# Variants of a minibinder against a Bacillales DUF302 domain-containing protein

The starting design was a 64-residue minibinder that laid two helices against a loop region of its target, a DUF302 domain-containing protein from Bacillales. All structures were computed, and the effect of each mutation was inferred from those predictions rather than measured.

Target sequence: MPVTAQAVFDRALTLMDEVLETGVIATETPAYYKTKAIQTLNILQLELLPITAVFIPINDLTEPLQVNDRQAYLVLPYGLAAHLLINDDLTISSFFNARYDELKKKYSSVSTPEPIVDVYSVLGVEG

Starting binder: SAHFRLANSEETFEEVARRVYRILVEEMGADPETTLRRFKYFAAFNGLSDEDIEAFRRYLEARQ

This is the structural model for those sequences.
Amino acid sequence: MPVTAQAVFDRALTLMDEVLETGVIATETPAYYKTKAIQTLNILQLELLPITAVFIPINDLTEPLQVNDRQAYLVLPYGLAAHLLINDDLTISSFFNARYDELKKKYSSVSTPEPIVDVYSVLGVEG
Amino acid sequence: SAHFRLANSEETFEEVARRVYRILVEEMGADPETTLRRFKYFAAFNGLSDEDIEAFRRYLEARQ
């Protein structure tokens, strides 16, 4: 069964709680982050999928993701946490983003080493 | 302006529908109702019309 957006969202909120030492984000405020999480996961999936892949956006957290299980469980939570915190705590956001960047490279979907493509084909970033 | 990256290869709607079907049905195992719902989000993301959505619905029915 493909990993759902909900599984990634829950892990991201748990990571945020652990690093911020709050203990309440995952249990008390998840609705505050939900809409941004859906939008962010679509952007991050586009970043991780091969440039030639057909992308089918999610519109709800119950929906399965297109990235592979390792990317979903090991990589996406850090990228999502970084994006969710960018307006709330830039220092912690940058910590998560740095970890995301390392894991993204480690678990790349590219079948050959040659095309680390220099340009994201993410149309949603510009509009 | 938005650019449909998939269509930059000049694929027809039917070629796109086949690729979406492969992902949602064959790879993800989605039922027909879920598959059509996901296609509607895909259509909105890519600026496809209601006519395209109806064409995909018929594509799904032919494969049930």

On binder helix 1, Val20, Ile23 and Leu24 gathered around target Ile56. Arg19 rested against target Val54 and hydrogen-bonded to the Thr52 backbone, while Met28 met target Pro2 and Gln66. On helix 2, Phe42 and Phe45 covered the hydrophobic target stretch from Val54 to Pro57. Arg37 and Arg38 formed salt bridges with target Glu63, with binder Tyr41 alongside.

Every mutation was made in the binder and judged against the parent, meaning the best design at that point.

## Round 1: Met28Glu+Tyr41Leu

Met28Glu+Tyr41Leu was expected to reduce affinity sharply. Met28 had touched target Pro2 and Gln66, and Tyr41 had lain against target Asn59 and Glu63, but the variant could not be placed reliably. Either the new charge at 28 or the purely nonpolar leucine among polar neighbours could have been responsible. The parent was kept.

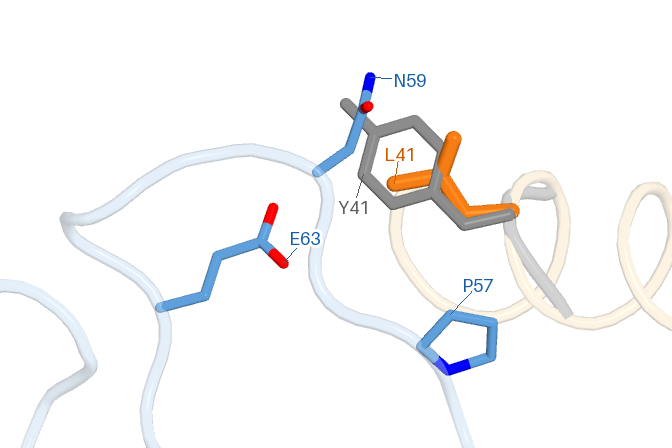
Tyr41Leu near target Pro57, Asn59 and Glu63, with the old side chain gray, the new one orange and target residues blue. In every panel, a dashed line is a polar contact in that particular model; only those that persist from model to model count as bonds in the text.

## Round 2: Tyr41Glu

Tyr41Glu was predicted to be very harmful and was dropped. No dependable binding mode remained. The tyrosine had touched target Glu63, so a carboxylate in its place probably brought two negative charges together.

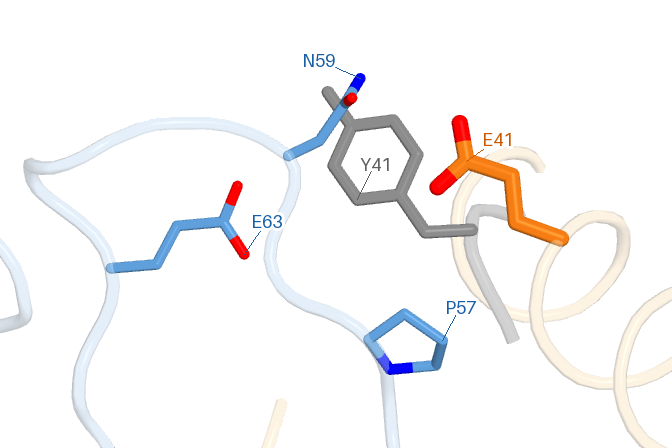
Tyr41Glu with target Pro57, Asn59 and Glu63.

## Round 3: Val20Ala

With Val20Ala, the design was far less likely to bind, by the model. Val20 had pressed against target Ile56, and without it the binder's position became uncertain. Alanine lacks valine's branching methyl groups and probably left a gap in this hydrophobic cluster. Valine stayed.

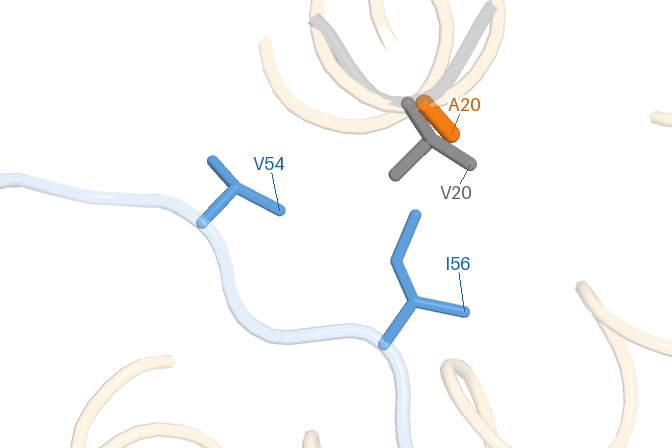
Val20Ala beside target Val54 and Ile56.

## Round 4: Arg38Ala

Arg38Ala underperformed badly in silico and was set aside. Besides pairing with target Glu63, the arginine had leaned on Ile56 and hydrogen-bonded to the backbones of Ile56 and Pro64. Alanine offers none of that reach, charge or side-chain hydrogen bonding, which likely explains why no convincing complex emerged.

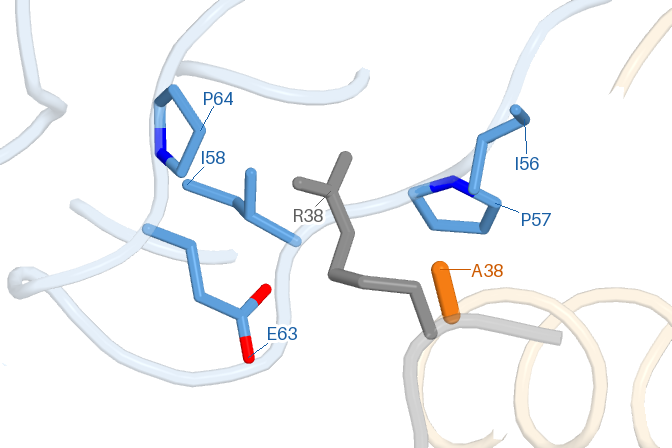
Arg38Ala with target Ile56, Pro57, Ile58, Glu63 and Pro64.

## Round 5: Phe4Leu

Phe4Leu was predicted to be harmless but brought no gain, so it was not carried forward. Neither residue held a lasting target contact from this binder loop, consistent with the neutral result.

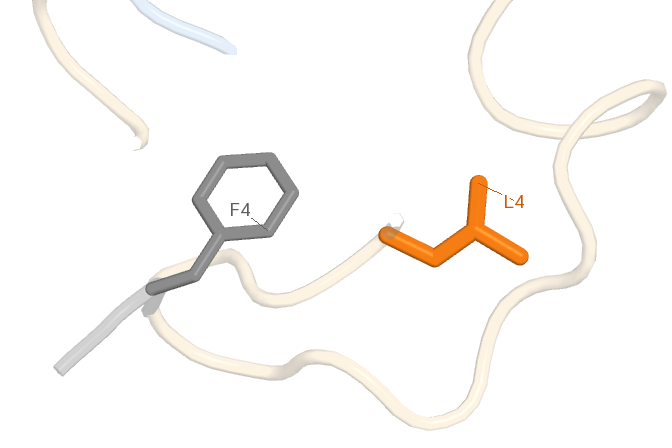
Phe4Leu, with no target residue close enough to draw.

## Round 6: Leu6Val+Tyr41Phe

Leu6Val+Tyr41Phe was expected to hurt, and the parent stood. Loop residue Leu6 had only grazed target Val54, whereas Tyr41 had sat against target Asn59 and Glu63. The variant's placement was unreliable. Losing the tyrosine hydroxyl beside polar residues may have mattered, but its effect could not be separated from that of Leu6Val.

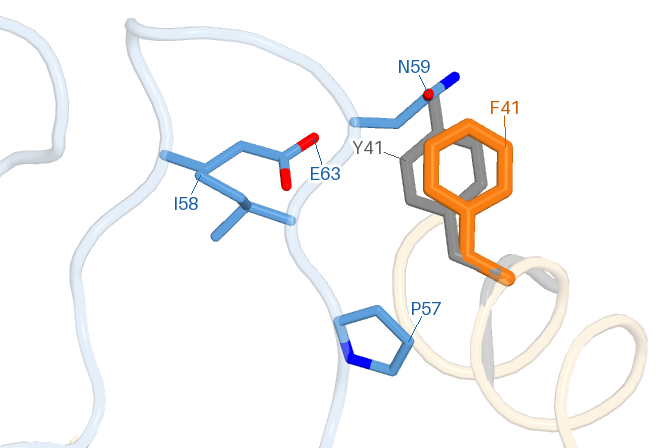
Tyr41Phe near target Pro57, Ile58, Asn59 and Glu63.

## Round 7: Arg5His

Arg5His left predicted affinity about the same and was not adopted. The loop arginine had brushed target Ile51, while histidine made no persistent contact. The binder shifted and its Arg38 lost the hydrogen bond to the target Pro64 backbone, suggesting that this particular bond was dispensable.

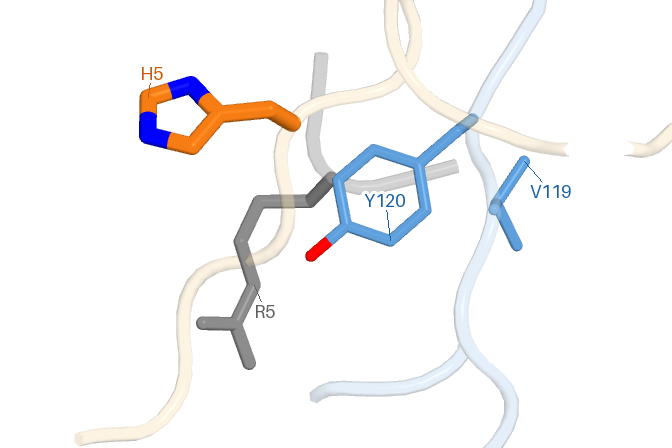
Arg5His with target Val119 and Tyr120.

## Round 8: Arg19Tyr+Arg38Val

By the model, Arg19Tyr+Arg38Val made binding much less likely, and the pair was discarded. Both arginines had hydrogen-bonded to the target backbone, Arg19 at Thr52 and Arg38 at Ile56 and Pro64. Valine could not replace the salt bridge to target Glu63 either. The lack of a credible complex echoed Arg38Ala, although the tyrosine may have contributed.

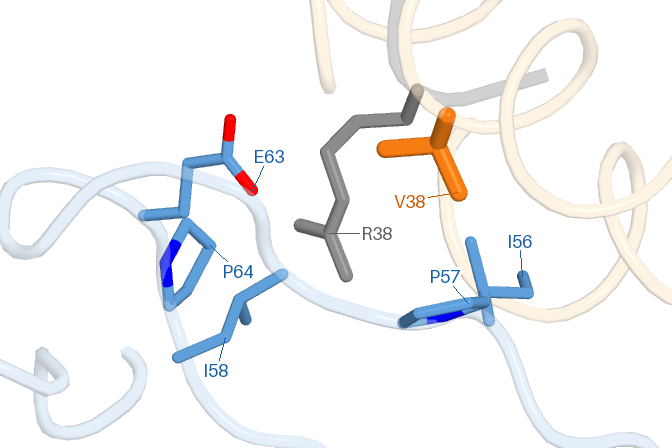
Arg38Val among target Ile56, Pro57, Ile58, Glu63 and Pro64.

## Round 9: Ile23Arg+Arg37Pro

A large loss of affinity was expected from Ile23Arg+Arg37Pro, so neither was kept. Ile23 had nestled against target Val54, Ile56 and Gln66, and Arg37 had paired with target Glu63. Arginine brought charge to a mostly hydrophobic site, while proline removed a salt-bridge partner and may have distorted helix 2. Either could explain the poorly defined complex.

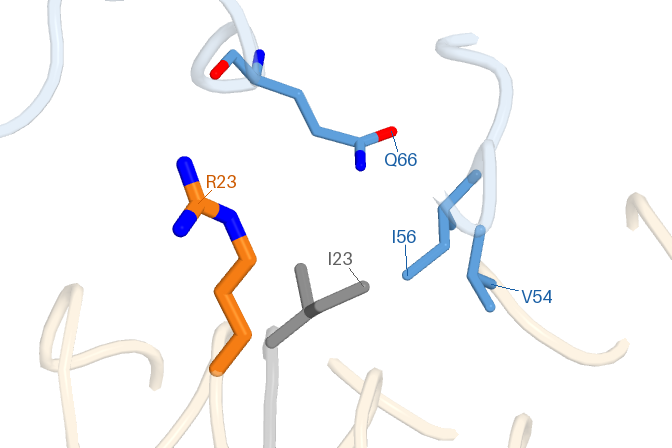
Ile23Arg beside target Val54, Ile56 and Gln66.

## Round 10: Arg38Ile+Phe42Trp

Arg38Ile+Phe42Trp fell far below the parent in silico and went no further. The binder had no trustworthy position on the target. Isoleucine could not supply the polar interactions of Arg38, and tryptophan may have been too bulky where Phe42 had met target Val54 and Ile56, though it was not tested alone.

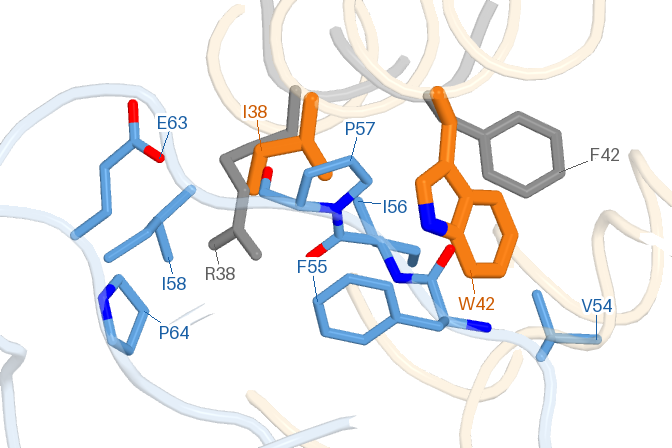
Arg38Ile+Phe42Trp with target Val54 through Ile58, Glu63 and Pro64.

## Round 11: Thr12Ser+Tyr41Asn

Thr12Ser+Tyr41Asn was expected to enhance affinity and became the parent. Loop position 12 made no stable target contact before or after. Where tyrosine had simply rested against target Asn59 and Glu63, Asn41 touched Pro57 and hydrogen-bonded to its backbone and to Glu63. A neutral amide plausibly suited this site because it can donate hydrogen bonds, unlike a glutamate carboxylate. Still, neither mutation was isolated.

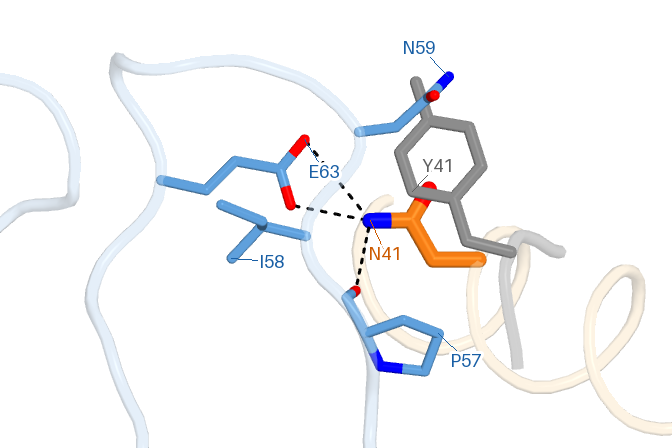
Tyr41Asn near target Pro57, Ile58, Asn59 and Glu63.

## Round 12: Glu11Met

Glu11Met outperformed the parent by a wide margin in silico and was carried forward. Neither side chain engaged the target consistently from this loop. Elsewhere, binder Phe42 gained contact with target Phe55, while Arg19 lost its hydrogen bond to target Thr52 and Asn41 lost those to target Pro57 and Glu63. These contacts did not readily explain so large a gain.

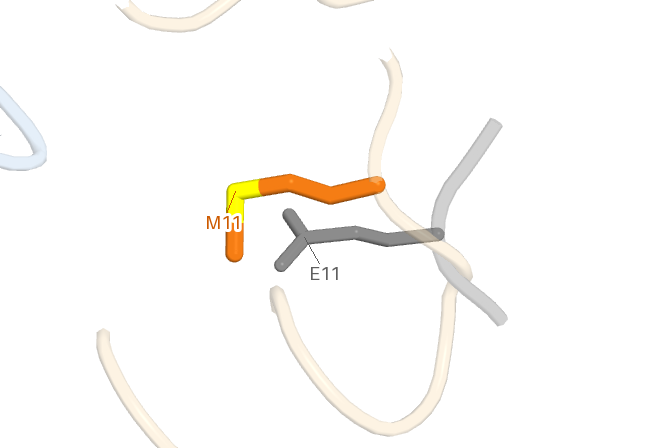
Glu11Met, with no target residue within drawing distance.

## Round 13: Ile23Met+Met28Val

Ile23Met+Met28Val was predicted to be strongly harmful and was rejected. In the parent, Ile23 touched target Val54, Ile56 and Gln66, and Met28 now lay against target Pro64 and Gln66. Both replacements were hydrophobic, yet the variant could not be positioned with any certainty, suggesting that shape mattered at one or both sites.

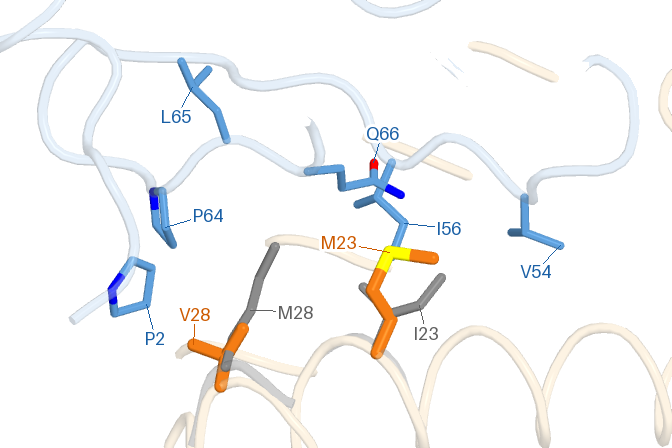
Ile23Met+Met28Val with target Pro2, Val54, Ile56 and Pro64 through Gln66.

## Round 14: Phe45Ile

Phe45Ile was expected to hurt severely, so phenylalanine remained. Its ring had lain against target Phe55 and Pro57, and the variant gave no reliable arrangement. Aromatic rings pair well with both proline and other aromatics, and the shorter, branched isoleucine probably could not span the two.

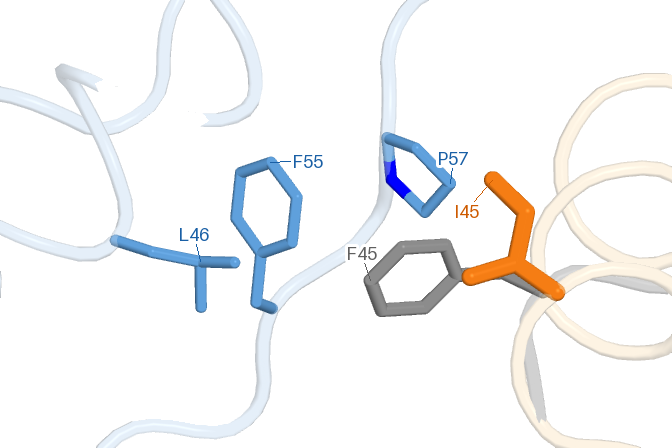
Phe45Ile beside target Leu46, Phe55 and Pro57.

## Round 15: Met28Gln

Met28Gln was predicted to be helpful and joined the parent. Gln28 kept the contact with target Pro64 but gave up Gln66. The binder shifted, and its Asn41 gained a hydrogen bond to target Asn59. A neutral polar side chain of similar length may have suited this edge of the interface, or the benefit may have come through the shift.

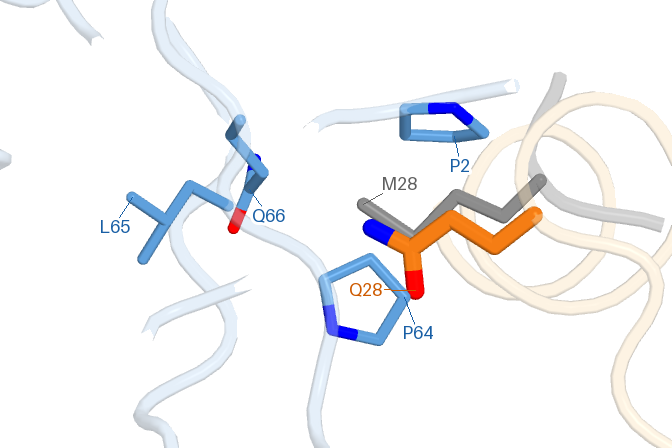
Met28Gln near target Pro2, Pro64, Leu65 and Gln66.

## Round 16: Phe45Ile

Made on the parent carrying Gln28, Phe45Ile underperformed in silico, plainly though less severely than before, and was not retained. The binder moved, and Ile45 touched target Pro57 but not Phe55. This supported the inference that the ring served to bridge both residues.

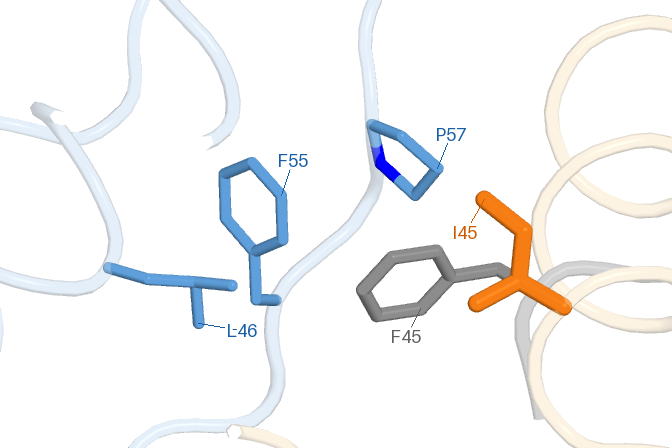
Phe45Ile with target Leu46, Phe55 and Pro57.

## Glu11Met+Thr12Ser+Met28Gln+Tyr41Asn

The best design overall came from round 15 and carried Glu11Met+Thr12Ser+Met28Gln+Tyr41Asn. It far outperformed the start in silico, and its interface was predicted with confidence.

Final binder: SAHFRLANSEMSFEEVARRVYRILVEEQGADPETTLRRFKNFAAFNGLSDEDIEAFRRYLEARQ

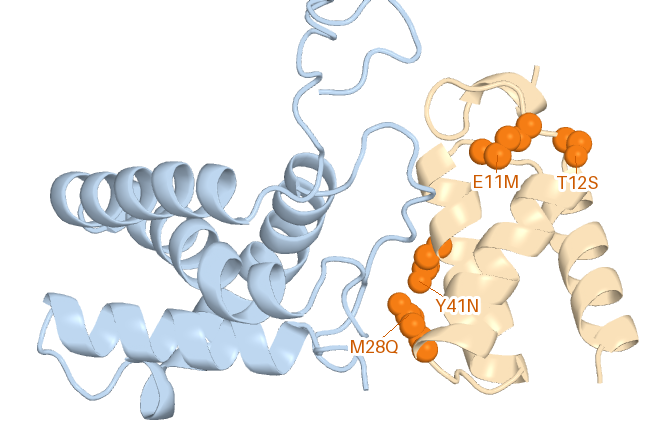
The whole final complex, with the target pale blue, the binder pale orange and side chains that differ from the start as orange spheres.

## What this target wants from a binder

The predictions favored close hydrophobic cover of target Val54 to Pro57. Binder Val20, Ile23 and Leu24 supplied aliphatic side chains around target Ile56, Phe42 lay across the stretch, and an aromatic ring at 45 reached both Phe55 and Pro57. Beside this patch, binder Arg37 and Arg38 paired with target Glu63, with the clearest evidence for Arg38, which also held the target backbone.

Neutral amides were favored at the polar margins: glutamine at binder position 28 and asparagine at 41, the latter introduced together with Ser12. Methionine was strongly preferred to glutamate at 11 for unclear reasons, while the changes at 4 and 5 made little difference.

The predictions argued against shrinking Val20, replacing Arg38, removing the ring at 45 or placing an acid at 41 beside target Glu63. Changes to Arg19, Ile23, Arg37 and Phe42 also warranted caution, although each was tried only alongside another mutation.